# Nanobody mutations against a Eubacteriales (2Fe-2S)-binding protein

The site on this (2Fe-2S)-binding protein from Eubacteriales mixes aliphatic and aromatic side chains with charged ones. A binder has to cover the nonpolar surface without stripping water from polar groups it cannot pair with. All structures and binding outcomes here are computed predictions, not experimental measurements.

Target sequence: MINLKINTRENTYNIKCEEGLTLKEVLKNENINFIFPCGANGRCGNCKIRVLNGIEKPTNLDNIKLSKYEIEDGVRLACCIYLKKDMEIFLNEIKEYNFLDL

Starting nanobody (VHH): QVQLQESGGGLVQAGGSLRLSCAASGNTLIRPAKGWYRQAPGKEREFVAAIFRLGEIYYADSVKGRFTISRDNAKNTVYLQMNSLKPEDTAVYYCASGFGLYWGQGTQVTVSS

Predicted starting complex, target first:
């Protein structure tokens, strides 16, 4: 069993789930109402979240769809997340980086 | 390589305050997100607070309203102001860059009842 902590601006959810499930599957299994922008099919790259604890190396799709600045800020694609160990994430909207904020 | 050095830990009575500092050095032109984590004896390391590249700030629920993260870019330093401390805040506090690309050595905070 994996402990998944999900933070939003207003709420915290503590979920126990089986190892190997996707984040989308866990949310559906727990009846948590959360909308993935692209339906988690891996095509759009718009399912950005932040991993606050338990971060993994970026996937190939993460590297293709996310900037290096997003990756360094802990941003990952939610549709690519398989639960392998305890994890804490933040699901709020991620502001676009200002290129001049070096 | 980025190097992180924490300071400001110590012993404090419950209800007291401490301010932790995390000085970053090395090649830091990217300026990745920085955060504070803590680990109590026999427990897993947990998230406390983060400040992202563009200034957005997140706190763990257990510290909201009591802890404040801030940074001074001129000094390449991130701070954690800890107020209204409780015995359960006792832990080794770690500064991290990039959510674990680089870790400091940790500083002990002990809150006595």
């Amino acid at each position: 069993m994996i402990n998944l902590k999900i933070n939003t601006r207003e709420n915290t959810y503590n979920i126990k789930c089986e190892e190997g499930l996707t984040l989308k599957e866990v949310l559906k299994n727990e009846n948590i109402n959360f909308i993935f922008p692209c339906g988690a099919n891996g095509r759009c790259g718009n399912c950005k979240i932040r991993v606050l604890n338990g971060i993994e190396k970026p996937t190939n799709l993460d590297n293709i769809k996310l900037s290096k600045y997003e990756i360094e800020d802990g941003v990952r694609l939610a549709c690519c997340i398989y639960l392998k160990k305890d994890m804490e994430i933040f699901l709020n909207e991620i502001k676009e980086y200002n290129f001049l904020d070096l | 390589q980025v190097q992180l050095q924490e300071s400001g830990g110590g012993l404090v009575q419950a209800g007291g305050s401490l301010r932790l500092s995390c000085a970053a050095s090395g090649n830091t032109l990217i300026r990745p997100a920085k955060g504070w984590y803590r680990q109590a004896p026999g427990k897993e390391r947990e998230f406390v607070a983060a400040i992202f590249r563009l200034g957005e700030i997140y706190y763990a629920d257990s510290v909201k309203g009591r802890f404040t993260i801030s940074r001074d870019n001129a000094k390449n330093t991130v701070y954690l102001q800890m107020n209204s401390l409780k015995p359960e805040d006792t832990a080794v506090y770690y500064c991290a860059s990039g959510f674990g690309l680089y870790w400091g050595q940790g500083t002990q905070v002990t809150v006595s009842s």

Residues are numbered sequentially along each chain, not by an antibody scheme. Each variant is made from, and compared with, the incumbent, meaning the best design so far.

## I30F, P32N, A33S and G98D

Predicted binding strength for the I30F, P32N, A33S and G98D variant is lower than for the starting design, which remains the incumbent. Originally, binder A33 rests against target D73, while I30 grazes target Y69, and P32 and G98 graze target E72. The variant has no reliable modelled placement. An aspartate near target E72 may be repelled, but its effect cannot be separated from the others.

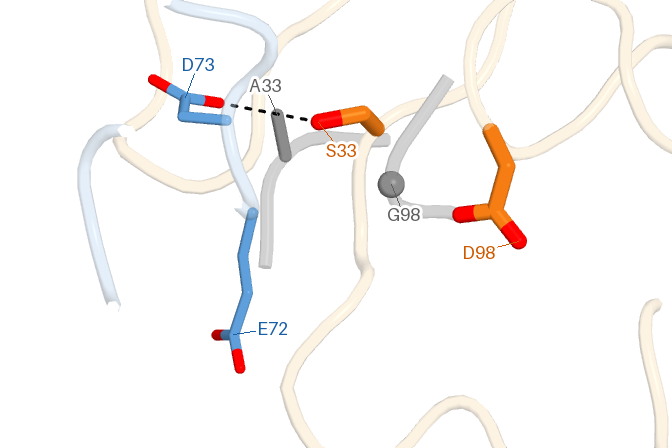
A33S and G98D beside target E72 and D73, with old side chains gray, new ones orange and target residues blue. Each close-up shows one of several predicted models, with close polar atoms joined by dashes; only those that persist from model to model count as bonds in the text.

## L54G

The predicted consequence of L54G is weakened binding, so leucine stays. In CDR2, binder L54 lies against target Y97 and D101; with glycine, the complex is uncertain. Losing the side chain plausibly uncovers the aromatic ring and loosens the loop.

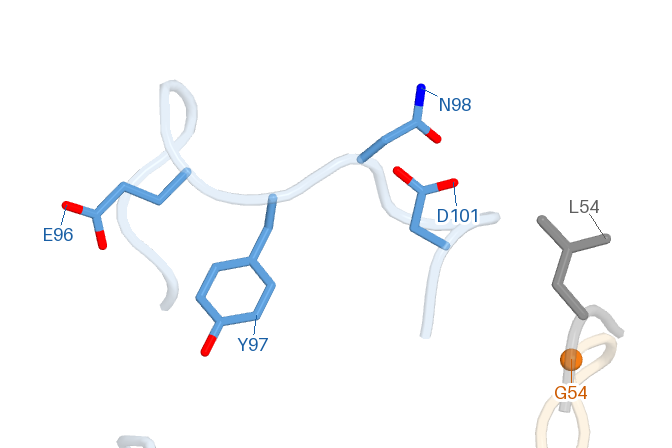
L54G near target E96, Y97, N98 and D101.

## L54A

With L54A, modelled binding weakens, and the incumbent stands. No dependable arrangement emerges to show what replaces leucine's contacts with target Y97 and D101. Alanine is less flexible than glycine, so missing nonpolar bulk is the likelier explanation for both results.

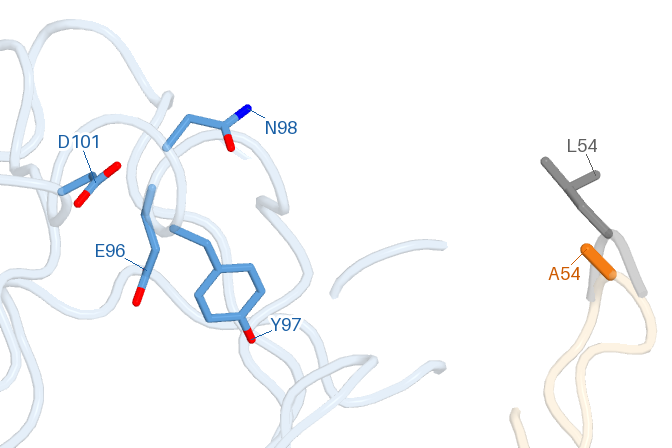
L54A near target E96, Y97, N98 and D101.

## I30S

The I30S variant is predicted to bind about equally and is not adopted. Binder I30, in CDR1, only brushes target Y69. Serine sits against that ring and hydrogen-bonds to target E72, which binder P32 now also packs against. The new bond may merely repay the cost of displacing water.

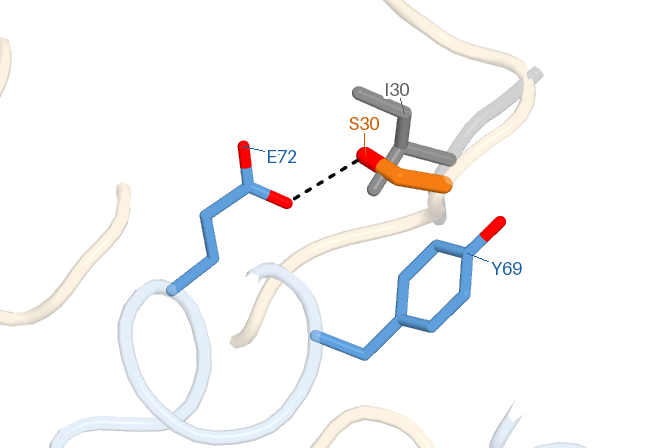
I30S with target Y69 and E72.

## Y58F

In this binder, Y58F does not appreciably alter predicted binding, and tyrosine stays. Both rings at this CDR2 position cover target L52 and F90, and phenylalanine also meets target N7. The hydroxyl appears dispensable on this nonpolar patch.

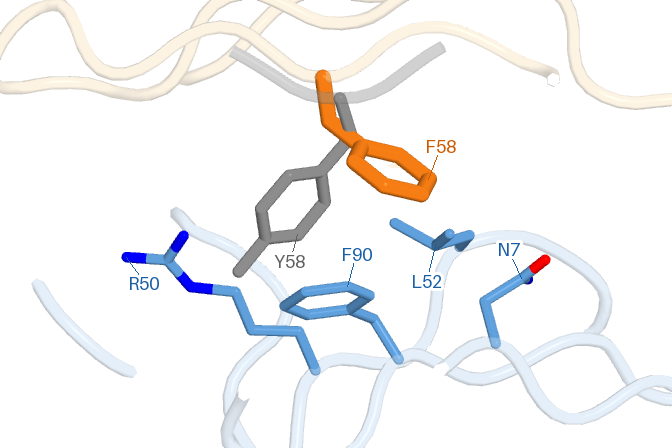
Y58F with target N7, R50, L52 and F90.

## I30L

Computed binding strength for the I30L variant seems level with the incumbent, which is retained. Leucine, like isoleucine, only skims target Y69, although binder P32 gains contact with target E72. Together with I30S, this suggests that position 30 is tolerant in this background.

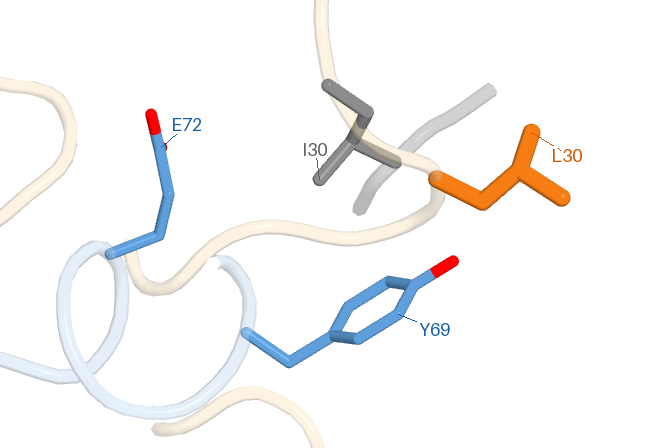
I30L with target Y69 and E72.

## F52H

The expected consequence of F52H is weakened binding, so phenylalanine remains. Binder F52, in CDR2, lies against target R50 and D73, whereas the histidine variant cannot be placed with confidence. Although those neighbors are charged, a broad nonpolar ring may cover their carbon atoms better than a smaller, polar one.

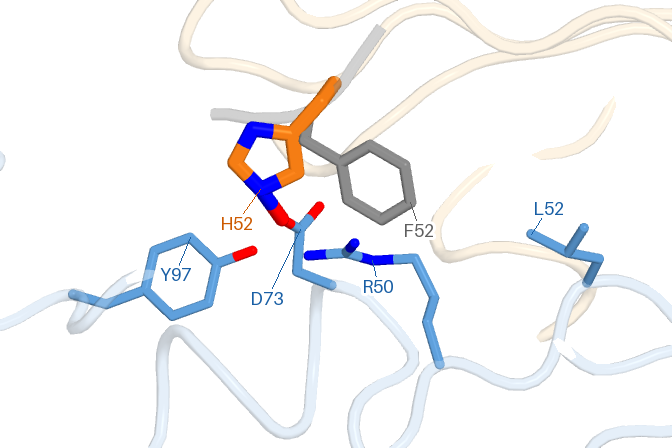
F52H among target R50, L52, D73 and Y97.

## P32N, F52Q, L54K and Y58D

With P32N, F52Q, L54K and Y58D, predicted binding weakens, and none is kept. Binder P32 hardly reaches target E72, but F52 contacts target R50 and D73, L54 contacts target Y97 and D101, and Y58 covers target L52 and F90. The new contacts are unresolved. Making so much of CDR2 polar probably removes useful packing, though no single mutation can be blamed.

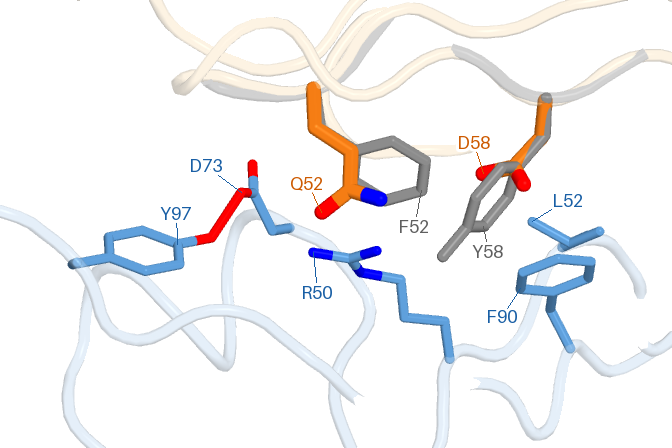
Y58D and F52Q, laid onto the earlier design's pose, with target R50, L52, D73, F90 and Y97.

## L54K

The L54K variant is predicted to bind worse and is set aside. It yields no trustworthy geometry, so nothing supports a salt bridge to target D101 in place of leucine's packing there and on target Y97. Since lysine, glycine and alanine all lose ground, position 54 seems to need both bulk and nonpolar character.

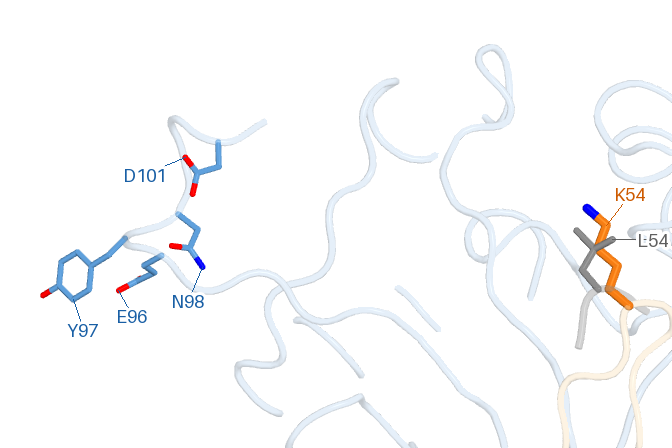
L54K near target E96, Y97, N98 and D101.

## P32R, A33L, L54M and E56S

In this binder, combining P32R, A33L, L54M and E56S reduces predicted binding, leaving the incumbent in place. Serine cannot preserve binder E56's salt bridge to target R50, and methionine changes the side chain facing target Y97. Larger residues at binder 32 and 33 could also crowd target E72 and D73. Without a credible model of the complex, these remain possibilities.

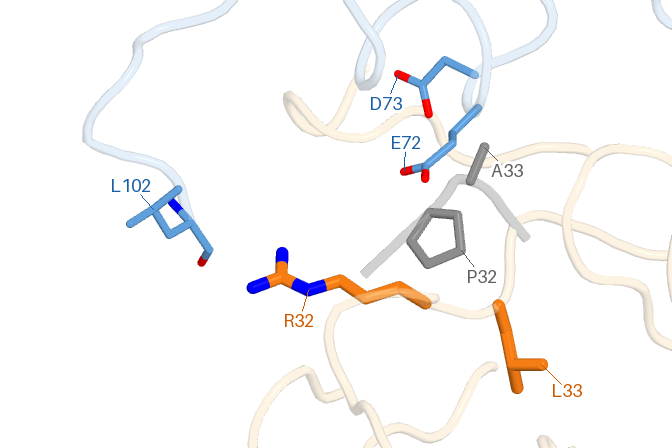
A33L and P32R, laid onto the earlier design's pose, with target E72, D73 and L102.

## F99S

Predicted binding strength for the F99S variant is far higher than for the incumbent, which it replaces. Binder F99, in CDR3, presses against target L52, I55, D73 and G74. Serine keeps the contact with target I55 and hydrogen-bonds to the backbone of target V51. A small hydroxyl-bearing side chain probably suits this accessible backbone better than a bulky ring does. The gain comes despite binder E56 now lying near the like-charged target D73.

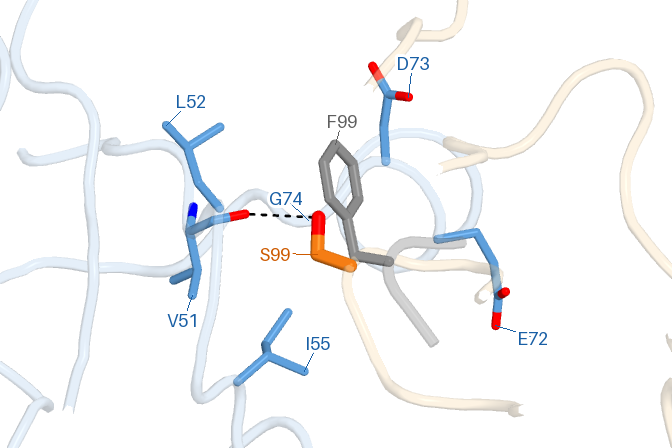
F99S with target V51, L52, I55, E72, D73 and G74.

## A33G

The modelled consequence of A33G is strengthened binding, and it is carried forward with F99S. In the incumbent, binder A33 touches target D73 and makes backbone hydrogen bonds to target E72 and D73. Glycine retains only the bond to D73. Meanwhile, binder I30 takes over from L29 against target K68, Y69 and E72. Glycine may let CDR1 settle more comfortably, but the contacts alone do not explain the gain.

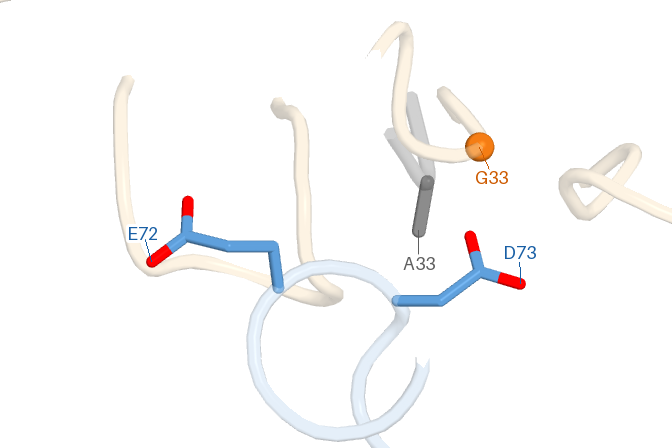
A33G beside target E72 and D73.

## I30S, G33A, Y58L and S99Y

With I30S, G33A, Y58L and S99Y, predicted binding weakens sharply, and the set is dropped. The mutations alter binder I30's surface against target K68, Y69 and E72 and binder Y58's against target L52 and F90, leaving no convincing placement. They also undo the favorable glycine beside target D73 and put a ring where serine bonds to target V51. The single variants make these last changes plausible causes, without proving it.

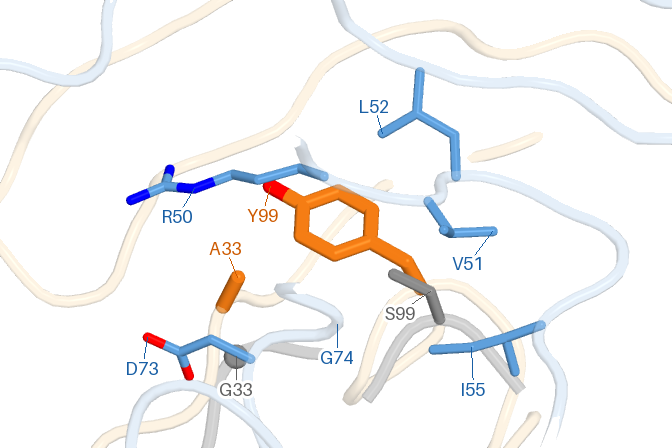
S99Y and G33A with target R50, V51, L52, I55, D73 and G74.

## F52Y, L54V, E56Y and Y102L

The F52Y, L54V, E56Y and Y102L variant is expected to bind far worse, so the incumbent holds. Beforehand, binder F52 contacts target R50, L52 and D73, L54 contacts target K95 and Y97, and Y102 just reaches target E72. How the variant sits is unclear. Losing binder E56's salt bridge to target R50 while reshaping the adjacent packing may outweigh any relief of repulsion from target D73.

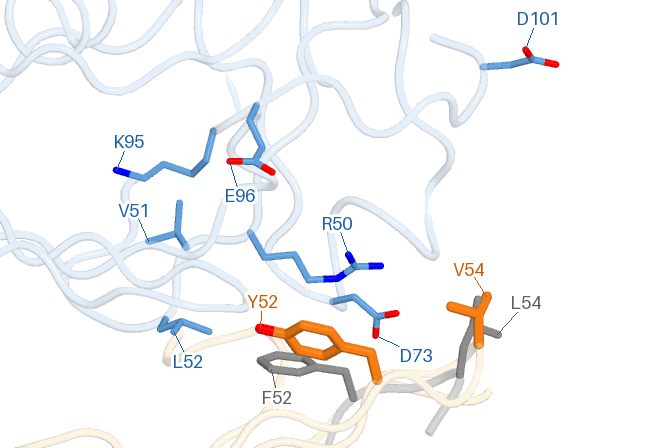
F52Y and L54V with target residues including R50, L52, D73, K95 and D101.

## L54I, Y58L, G98P and L101E

In this binder, combining L54I, Y58L, G98P and L101E boosts predicted binding, and all four enter the incumbent. Binder I54 keeps leucine's contact with target Y97 but not K95, and L58 covers target L52 and F90 as tyrosine does. In CDR3, P98 rests on target D73, which glycine only brushes, and may stiffen the loop. Binder E101 trades packing on target I55 and E72 for a seemingly unfavorable position near E72's negative charge.

Elsewhere, binder S99 gains a backbone-to-backbone hydrogen bond with target E72, and binder L29 replaces I30 against target Y69 and E72. This comparison credits only the set.

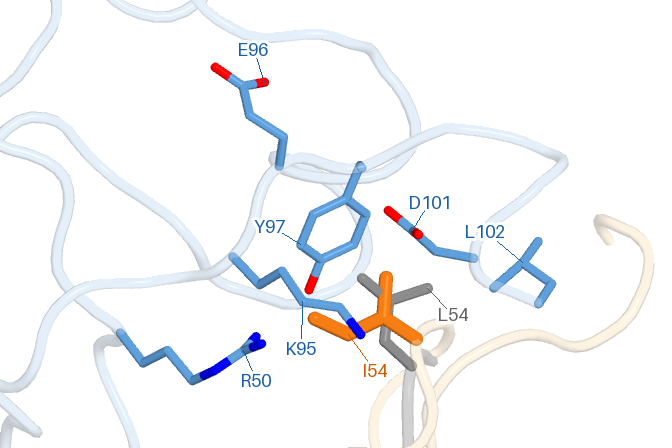
L54I with target R50, K95, E96, Y97, D101 and L102.

## E56D, L58K, P98G and G100P

Computed binding strength for the E56D, L58K, P98G and G100P variant is far lower than for the incumbent, which stays. No reliable complex is obtained, so the causes are inferred. The shorter aspartate may strain the salt bridge to target R50, and lysine brings charge to target L52 and F90. Moving proline from binder 98, against target D73, to 100, at the edge of target I55, could distort CDR3.

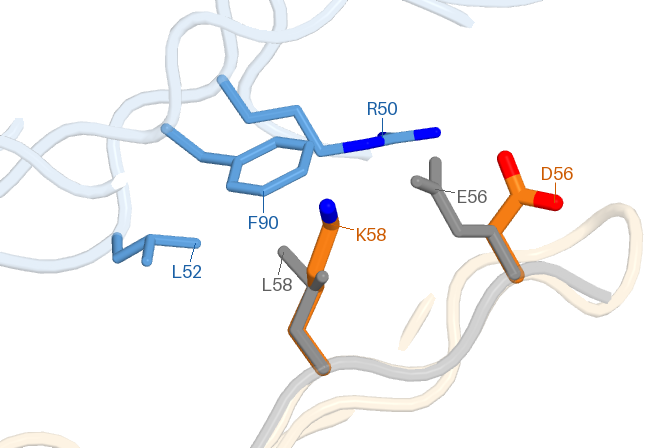
L58K and E56D, laid onto the earlier design's pose, with target R50, L52 and F90.

## L58Y

The predicted consequence of L58Y is weakened binding, so leucine is retained. Both side chains cover target L52 and F90. Tyrosine also reaches target R50, and binder F52 gains contact with target L52, so lost contacts do not explain the result. This reversal isolates a preference for leucine in this background, perhaps reflecting a better fit.

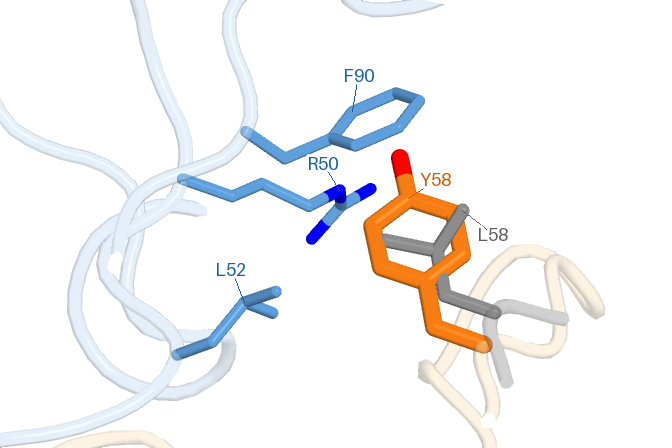
L58Y with target R50, L52 and F90.

## The resulting design

The best design carries A33G, L54I, Y58L, G98P, F99S and L101E. It is predicted to bind far better than the start, through a confidently modelled interface.

Final sequence: QVQLQESGGGLVQAGGSLRLSCAASGNTLIRPGKGWYRQAPGKEREFVAAIFRIGEILYADSVKGRFTISRDNAKNTVYLQMNSLKPEDTAVYYCASPSGEYWGQGTQVTVSS

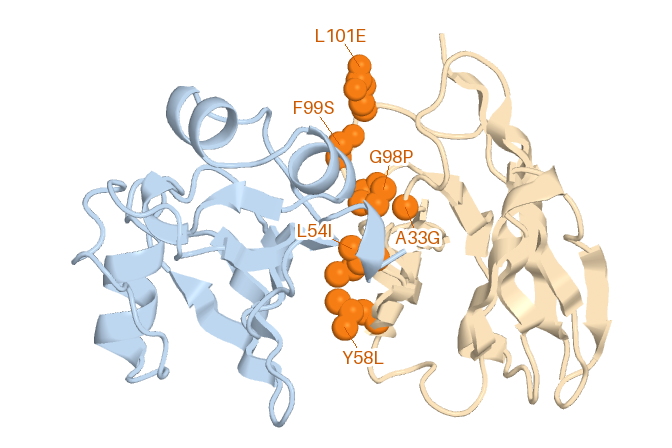
The whole final complex, with the target pale blue, the binder pale orange and side chains that differ from the start as orange spheres.

## What this target wants from a binder

The predictions favor small residues facing the target around V51 and E72 to G74. Serine at binder 99 gives the largest single-mutation gain, and glycine at 33 adds to it. In the final model, their backbones hydrogen-bond to target E72 and D73, respectively. Binder P98 and E101 belong to a favorable set but are untested alone.

In CDR2, the models favor nonpolar packing: phenylalanine at 52 against target R50 and D73, leucine or isoleucine at 54 against target Y97, and leucine at 58 over target L52 and F90. They retain binder E56's salt bridge to target R50 and binder R53's contacts with target Y69 and Y97. Binder framework residues Y37, R45 and F47 hold target L52 and N53, although their contribution is untested.

The predictions argue against glycine, alanine or lysine at binder 54, histidine at 52 and an aromatic ring at 99. Charge at 58 and replacement of E56 are also suspect, though seen only in combinations. Added contacts alone, as with I30S and L58Y, are a poor guide to stronger predicted binding.